A tryptophan in a surface loop is the landmark of this site on the target, a DUF192 domain-containing protein from Hyphomicrobiales. The binder, an antibody Fv, meets it with both VH and VL.

Target sequence: MIETVSGEARRFAMEYAITVGEREQGLMGRKLLGPDEGMIFDFGATQSAVMWMKNTILSLDMLFVNEKGEVVGVAERTQPYSEDIIPSPGPVRYVIEINGGRAQALGITPGSRVVQGLRPPS

Starting design: VH: EVQLQQSGAELVKPGASVKLSCTASGFEFADVSMHWVKQRPEQGLEWIGRIIVGIGDTKYDPKFQGKATITADTSSNSAYLQLSSLTSEDTAVYYCSREPNYVPLDYWGQGTLVTVSA VL: DIQMTQSPSSLSASLGGKVTITCKASQDLYRLLAWYQHKPGKGPRLLIHYASTLRPGIPSRFSGSGSGRDYSFSISNLEPEDIATYYCLQYRSGFTFGGGTKLEIK

Backbone model:
Amino acid sequence: MIETVSGEARRFAMEYAITVGEREQGLMGRKLLGPDEGMIFDFGATQSAVMWMKNTILSLDMLFVNEKGEVVGVAERTQPYSEDIIPSPGPVRYVIEINGGRAQALGITPGSRVVQGLRPPS
Amino acid sequence: EVQLQQSGAELVKPGASVKLSCTASGFEFADVSMHWVKQRPEQGLEWIGRIIVGIGDTKYDPKFQGKATITADTSSNSAYLQLSSLTSEDTAVYYCSREPNYVPLDYWGQGTLVTVSA
Amino acid sequence: DIQMTQSPSSLSASLGGKVTITCKASQDLYRLLAWYQHKPGKGPRLLIHYASTLRPGIPSRFSGSGSGRDYSFSISNLEPEDIATYYCLQYRSGFTFGGGTKLEIK
């Protein structure tokens, strides 16, 4: 669950990409992603992250999230199949990918917080 | 299991063209990019170019622009490399390889020897 | 266009020893650098990608490190099967292989 700067709660059903293999797969080849679905990449530690859209059919919004759960950057409406790198705006631990345009539609901006669900139950 | 099976060795004359094939199995062919890499005898690896199979988009190293043409056919799960106007500089082993999303060139074909001889 | 300088071009080392190979890029790779092993008669084998991520099935005596423009690859506890030519590959923009390093065991 993500809380916007204005205090609105936004809920998503997330898949988790935690292992190296899961992160390597990402959303590659995925043709459908529901408006309230997404993927959380957990890099295991705070680091500079580099994302891209290689072999990715969907347009995505990428939320760059620090160890504390704060959204520190958003890449909106990424171009399907683009091979351009999308570096994080500084050290982060997580990247959340959702449908392109959903961040704007739901008011998710830098300063928004992931209040719940950054880690799967274990 | 992921496999890339390349066509057999070619012996060709200068000035001719050749078309090499690379047939994929064990994964969704339309989900990846296919790459071609050249290795001349006693030389290093050189990237030729790639095709994004899902959309047919190609990109080439400038050294191979005009020399190489990369195509793909999703109905046969095959990528192709066509080399034109062959010279002795084109004598090499040619490899195909796949690129999924975040892993470069993770599986490779066995290589195809092209020999250009008068 | 990103240029890659790989050093050394060849090296010789003893069984059980350690070797280190370096690659330097003309610009920041954002850790988008891979290491390949190539033996005659076979296709190259991916050992490491994203500078330091070891591929499944690759022995832990292989390692990679680096960031920015400067990257290193090491093999510890050298074994006879490590005789090969090793290449770095930048994959930030286009694809550029390093010149290769031929490893011999003396």

Every structure and every effect on binding described here is computed, not measured. Binder residues are marked VH or VL and numbered sequentially along each chain; unmarked residues belong to the target.

## Variant 1

Does VH p.Ser33Ala reduce binding? Yes, predicted binding falls sharply. This CDR-H1 serine hydrogen-bonds to target Asn55, and the alanine version has no reliable bound structure. Alanine lacks only the hydroxyl, which suggests that this small polar group matters.

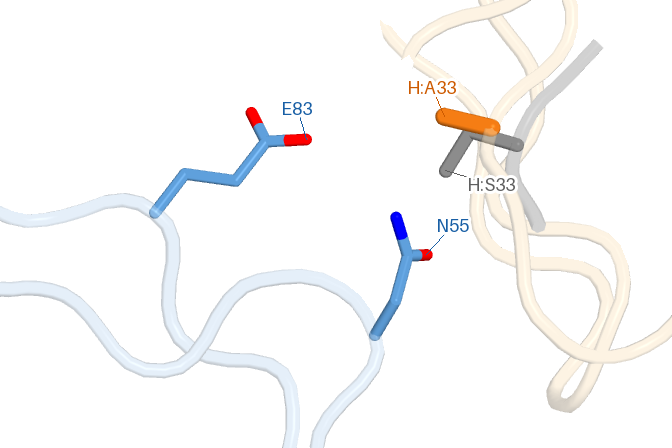
VH p.Ser33Ala, with the old side chain gray, the new one orange, and target Asn55 and Glu83 blue. The close-ups each come from a single predicted structure, whose polar contacts are dashed; only those that persist from model to model count as bonds in the text.

## Variant 2

Would VH p.Ile55Leu/p.Glu99Gln improve the working design? No, a large setback is predicted. VH Ile55 rests against Tyr81, while VH Glu99 forms a salt bridge with Lys54 and a backbone hydrogen bond to Asn55. The variant's placement is uncertain. Losing the charge opposite Lys54 is a plausible cause, but the swaps are not separated.

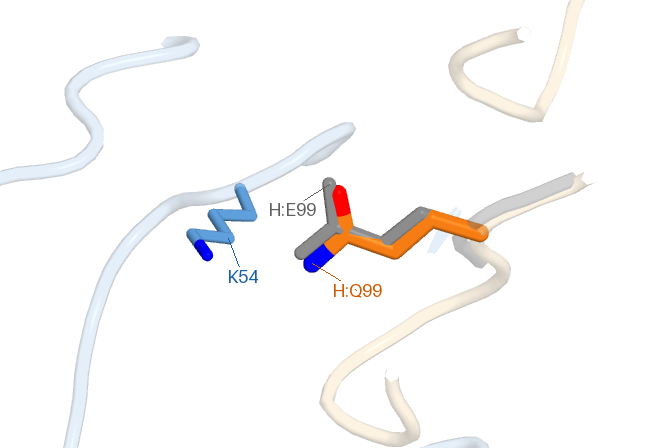
VH p.Glu99Gln with target Lys54, overlaid on the earlier pose.

## Variant 3

Will VH p.Glu99Ile/p.Asn101Lys let the binder engage more strongly? No, far less strongly in the model. Isoleucine cannot keep the salt bridge to Lys54, and lysine replaces an asparagine that touches Met28 and hydrogen-bonds to Trp52. No dependable complex emerges. The missing glutamate is again a suspect, though not a proven cause.

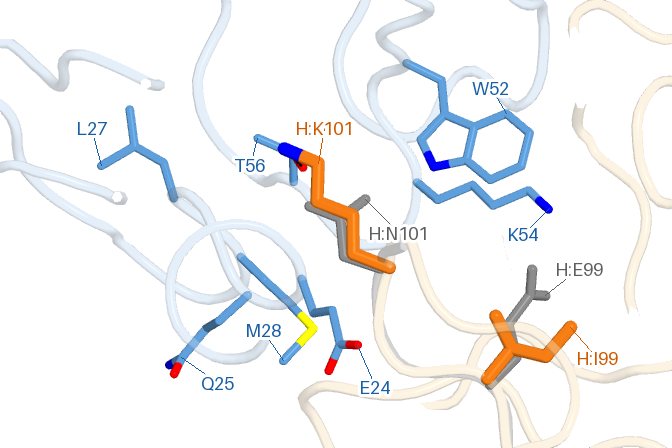
VH p.Glu99Ile/p.Asn101Lys with target Met28, Trp52, Lys54 and Thr56.

## Variant 4

Does VH p.Tyr102Leu weaken binding? Yes, it is predicted to weaken it greatly. The CDR-H3 tyrosine lies against Glu24, Met51 and Trp52 and hydrogen-bonds to the Trp52 backbone. Leucine leaves the docking unresolved, so hydrophobic bulk apparently cannot replace the ring and its hydroxyl.

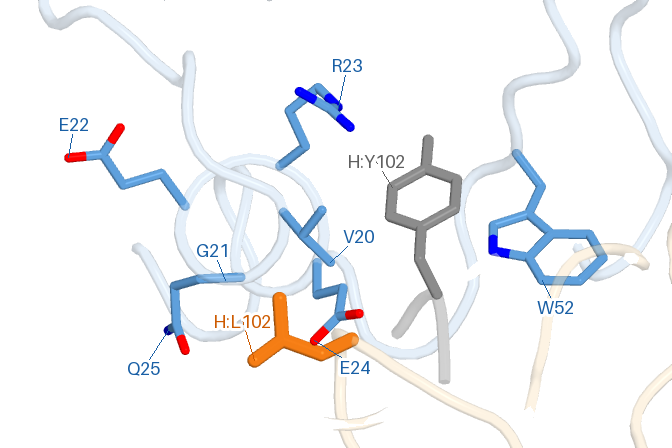
VH p.Tyr102Leu with target Arg23, Glu24 and Trp52, overlaid on the earlier pose.

## Variant 5

Would adopting VL p.Leu32Ser/p.Tyr91Asp be an improvement? No, it is a major computed setback. Both original side chains press against Trp52, and their replacements yield no trustworthy arrangement. Smaller, polar groups probably cover the indole ring poorly, although neither swap can be blamed individually.

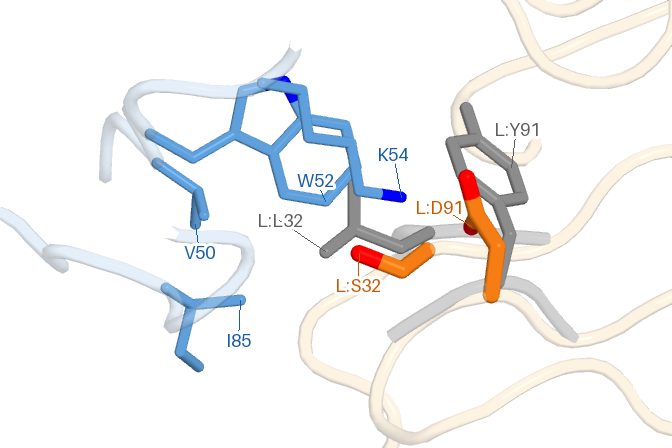
VL p.Leu32Ser/p.Tyr91Asp with target Val50, Trp52, Lys54 and Ile85, overlaid on the earlier pose.

## Variant 6

Will VH p.Arg50Ser strengthen engagement? No, much weaker binding is expected. The CDR-H2 arginine forms a salt bridge with Glu83. Serine has neither its reach nor its charge, which may be why the binder can no longer be placed reliably.

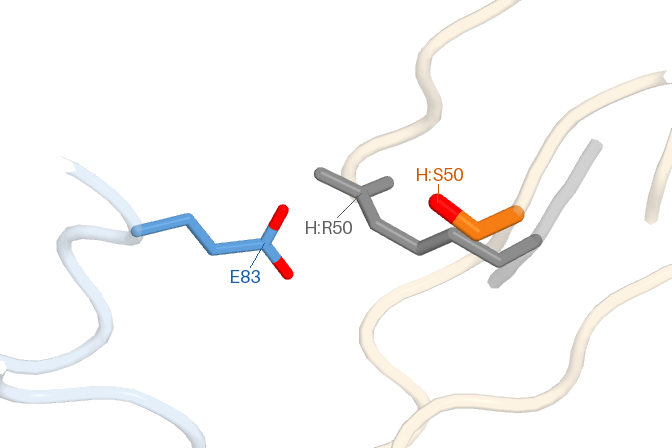
VH p.Arg50Ser with target Glu83.

## Variant 7

Does VH p.Asn101Leu reduce binding? No, it increases predicted binding, and this variant replaces the start as the working design. Leucine gives up the asparagine's side-chain hydrogen bond to Trp52, keeps the backbone bond and the Met28 contact, and now also lies against Lys54. Packing between methionine and the lysine's hydrocarbon stem seems to outweigh the lost bond.

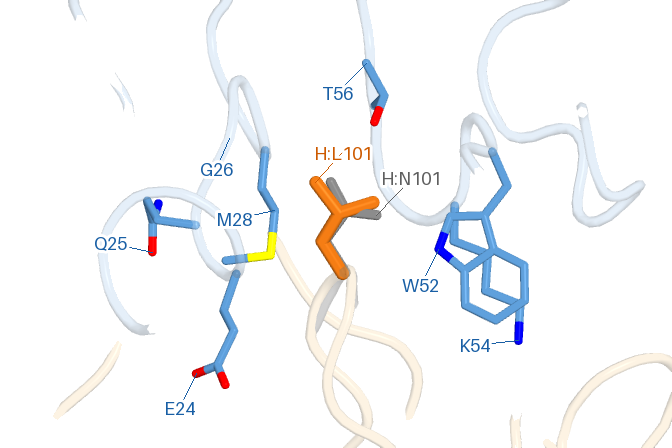
VH p.Asn101Leu with target Met28, Trp52, Lys54 and Thr56.

## Variant 8

Would VL p.His49Arg improve the working design? No, the prediction is a severe setback. The framework histidine hydrogen-bonds to Glu24 on a target helix, whereas the arginine variant has no clear binding mode. Arginine is ordinarily a good partner for glutamate, so the contacts do not explain this result.

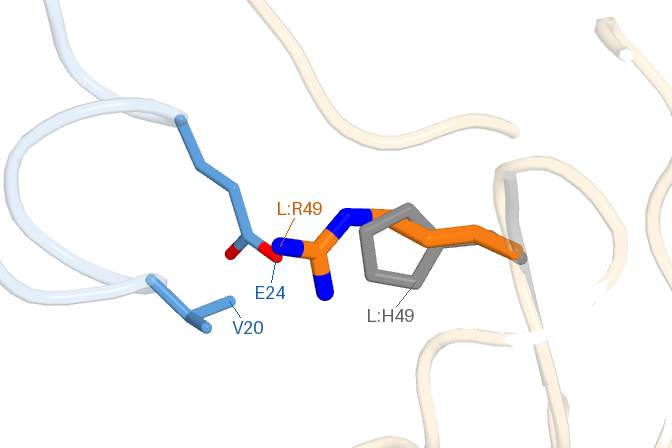
VL p.His49Arg with target Val20 and Glu24, overlaid on the earlier pose.

## Variant 9

Will VH p.Leu101Asn/p.Tyr102His give a stronger hold? No, the modelled hold is far weaker. One swap removes the leucine that reaches Lys54; the other shrinks the ring beside Glu24, Met51 and Trp52. The complex becomes uncertain. Since the starting design accommodates asparagine, histidine is the likelier cause.

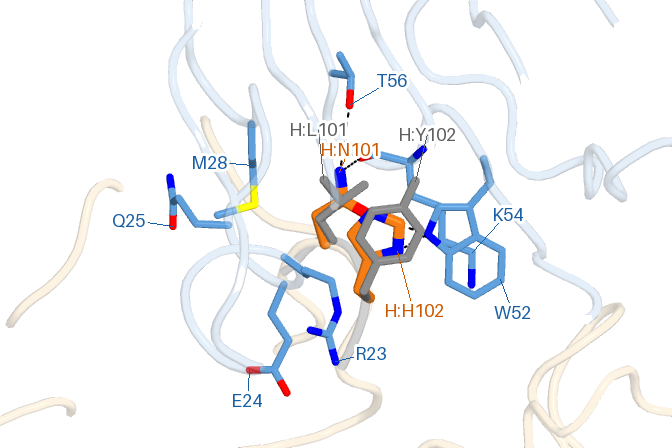
VH p.Leu101Asn/p.Tyr102His with target Glu24, Met28, Trp52 and Lys54.

## Variant 10

Does VH p.Asp31His/p.Ile55Thr reduce binding? No, predicted binding holds. VH Asp31 only grazes Met28, Gly29 and Asn55, while histidine settles against Gly29. Threonine, branched like isoleucine, preserves the Tyr81 contact. Both positions appear tolerant, but neither swap is carried forward from this variant.

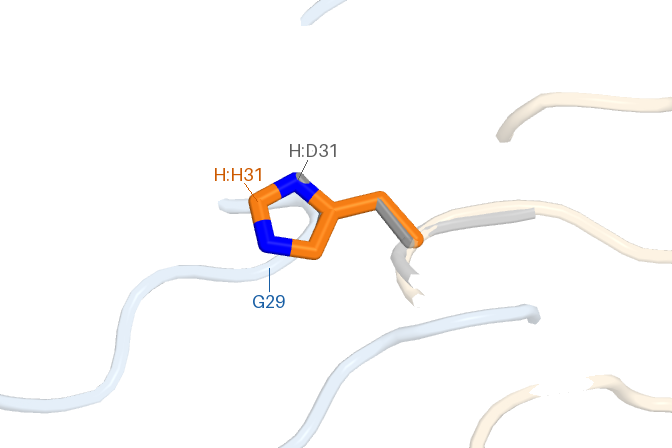
VH p.Asp31His with target Gly29.

## Variant 11

Would switching to VH p.Ser33Thr/p.Leu101Gly help? No, predicted binding drops steeply. Threonine keeps a hydroxyl, but its extra methyl may crowd the hydrogen bonding to Asn55. Glycine removes the side chain touching Met28 and Lys54 and may loosen CDR-H3. No convincing structure results, and either swap could be responsible.

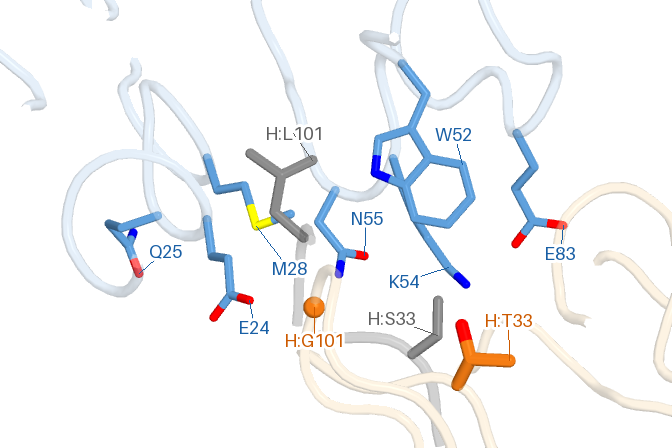
VH p.Ser33Thr/p.Leu101Gly with target Met28, Trp52, Lys54 and Asn55.

## Variant 12

Will VH p.Tyr102His alone let the binder engage more strongly? No, it is predicted to engage far less strongly. Even with VH Leu101 retained, the docking is unreliable. Histidine is aromatic, but its smaller ring probably cannot both fill the space by Glu24 and Met51 and reach the Trp52 backbone.

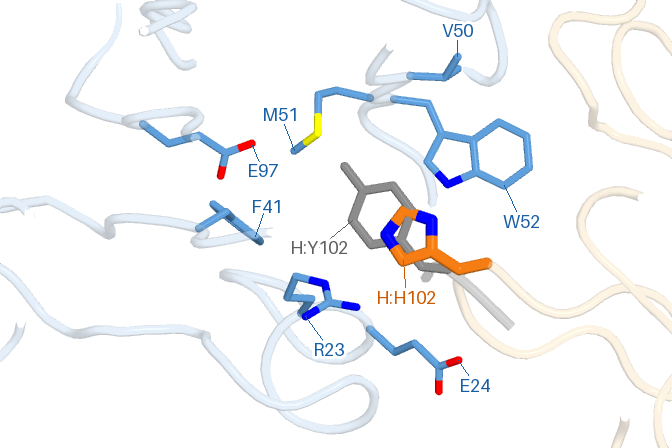
VH p.Tyr102His with target Glu24, Met51 and Trp52.

## Variant 13

Does VH p.Ile52Arg/VL p.Tyr91Asp weaken binding? Yes, computed binding is much weaker. VH Ile52 leans on Tyr81 and VL Tyr91 on Trp52; with both replaced, no settled interface appears. Charged groups may suit these aromatic surfaces poorly. Both variants containing VL Asp91 fare badly, but neither isolates it.

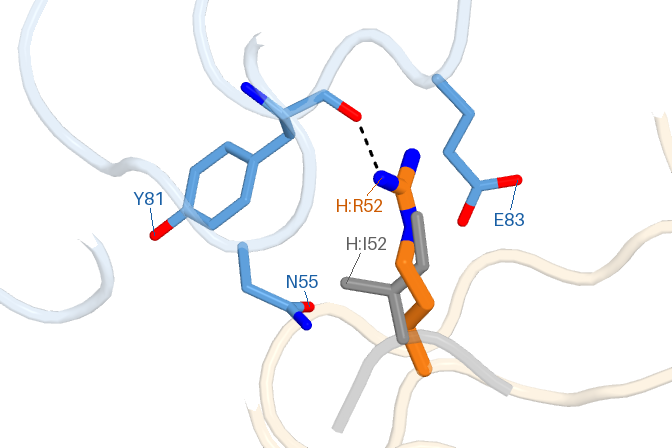
VH p.Ile52Arg with target Asn55, Tyr81 and Glu83.

## Variant 14

Would VH p.Leu101Lys/VL p.His49Arg improve the working design? Yes, an improvement is predicted, and both swaps are kept. VH Lys101 retains leucine's contacts, adds packing against Trp52 and hydrogen-bonds to Thr56, as suits a long hydrocarbon stem with a polar tip. VL Arg49 turns the hydrogen bond with Glu24 into a salt bridge.

Context evidently matters: this arginine does badly alone, as does this lysine alongside VH Ile99. The contacts do not reveal why they succeed together.

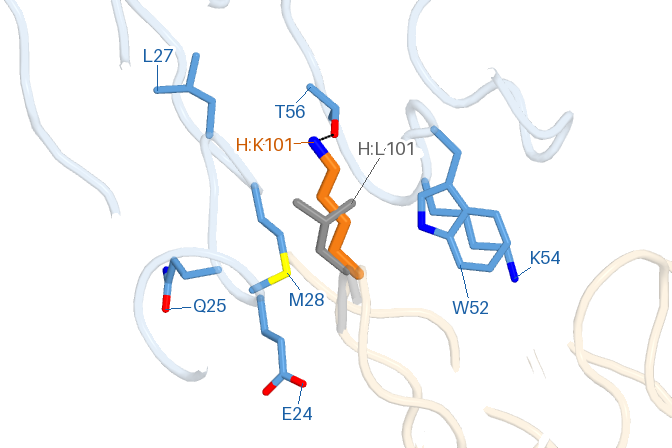
VH p.Leu101Lys with target Met28, Trp52, Lys54 and Thr56.

## Variant 15

Will VH p.Gly54Arg/p.Ile55Thr strengthen engagement? Yes, stronger binding is predicted, and both swaps join the working design. Where glycine merely brushes Tyr81, arginine lies against Ile57 and Tyr81 and hydrogen-bonds to the latter, despite the nearby positive charge of Lys31. Threonine maintains the existing Tyr81 contact. Its presence in the neutral variant 10 points toward arginine as the source of the gain, though arginine is never tested alone.

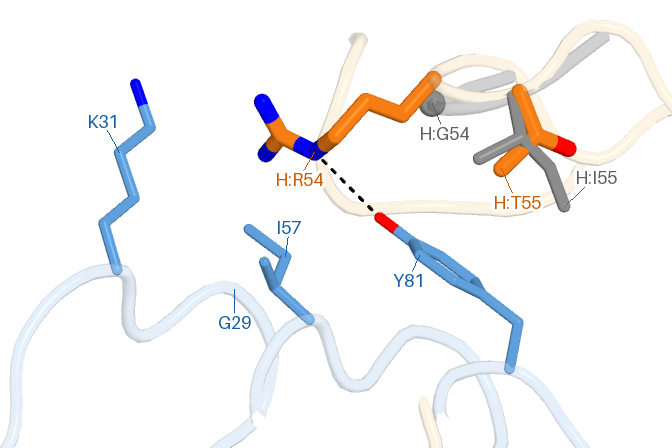
VH p.Gly54Arg/p.Ile55Thr with target Gly29, Lys31, Ile57 and Tyr81.

## Variant 16

Does VH p.Ser33Asp/VL p.Phe95Tyr reduce binding? Yes, the predicted loss is large, and neither swap is kept. Aspartate brings bulk and charge where serine bonds to Asn55, while tyrosine replaces a phenylalanine that scarcely reaches Lys54. The binder's position becomes doubtful. The alanine result makes the serine swap the likelier cause, without clearing the other.

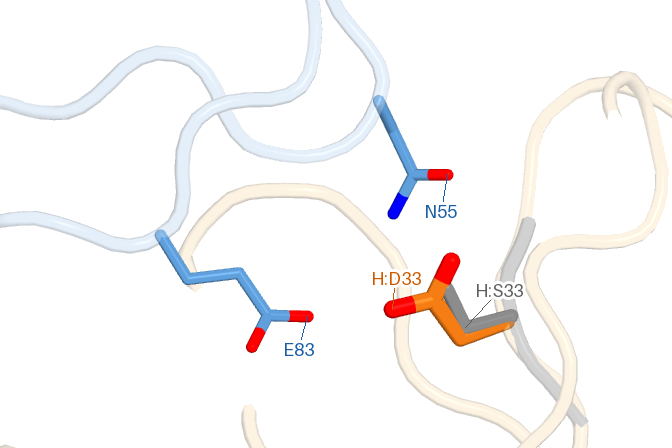
VH p.Ser33Asp with target Asn55 and Glu83.

## What the target wants

The best design overall is variant 15, predicted to bind far better than the start, with a confidently modelled interface. It carries VH p.Gly54Arg/p.Ile55Thr/p.Asn101Lys and VL p.His49Arg.

Final design: VH: EVQLQQSGAELVKPGASVKLSCTASGFEFADVSMHWVKQRPEQGLEWIGRIIVRTGDTKYDPKFQGKATITADTSSNSAYLQLSSLTSEDTAVYYCSREPKYVPLDYWGQGTLVTVSA VL: DIQMTQSPSSLSASLGGKVTITCKASQDLYRLLAWYQHKPGKGPRLLIRYASTLRPGIPSRFSGSGSGRDYSFSISNLEPEDIATYYCLQYRSGFTFGGGTKLEIK

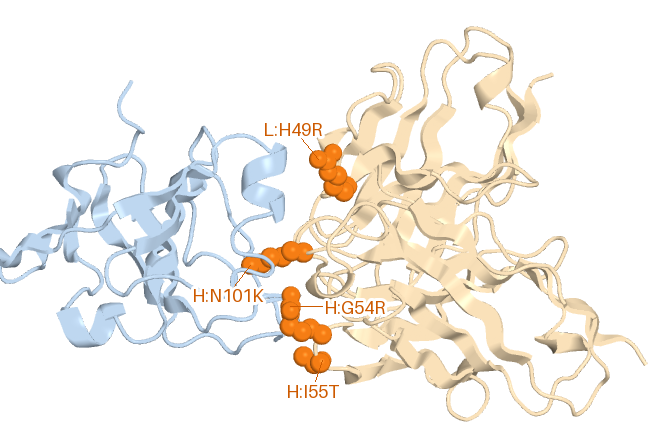
The final complex, with the target pale blue, the binder pale orange and side chains that differ from the start as orange spheres.

The predictions favor surrounding target Trp52 with aromatic and nonpolar side chains: VH Tyr102 most clearly, and VL Leu32 and VL Tyr91 on the evidence of paired swaps. Around this core, they favor serine at VH 33 for Asn55, arginine at VH 50 for Glu83, and probably glutamate at VH 99 for Lys54.

Predicted gains accompany side chains that reach more of the target. VH 101 suits leucine, or lysine when paired with VL Arg49. Against Tyr81, the favored set is VH Arg54 with VH Thr55, beside the original VH Ile52.

The predictions argue against replacing VH Ser33 or VH Tyr102, removing the salt bridges, making the VL cover over Trp52 small and polar, or introducing VL Arg49 on its own.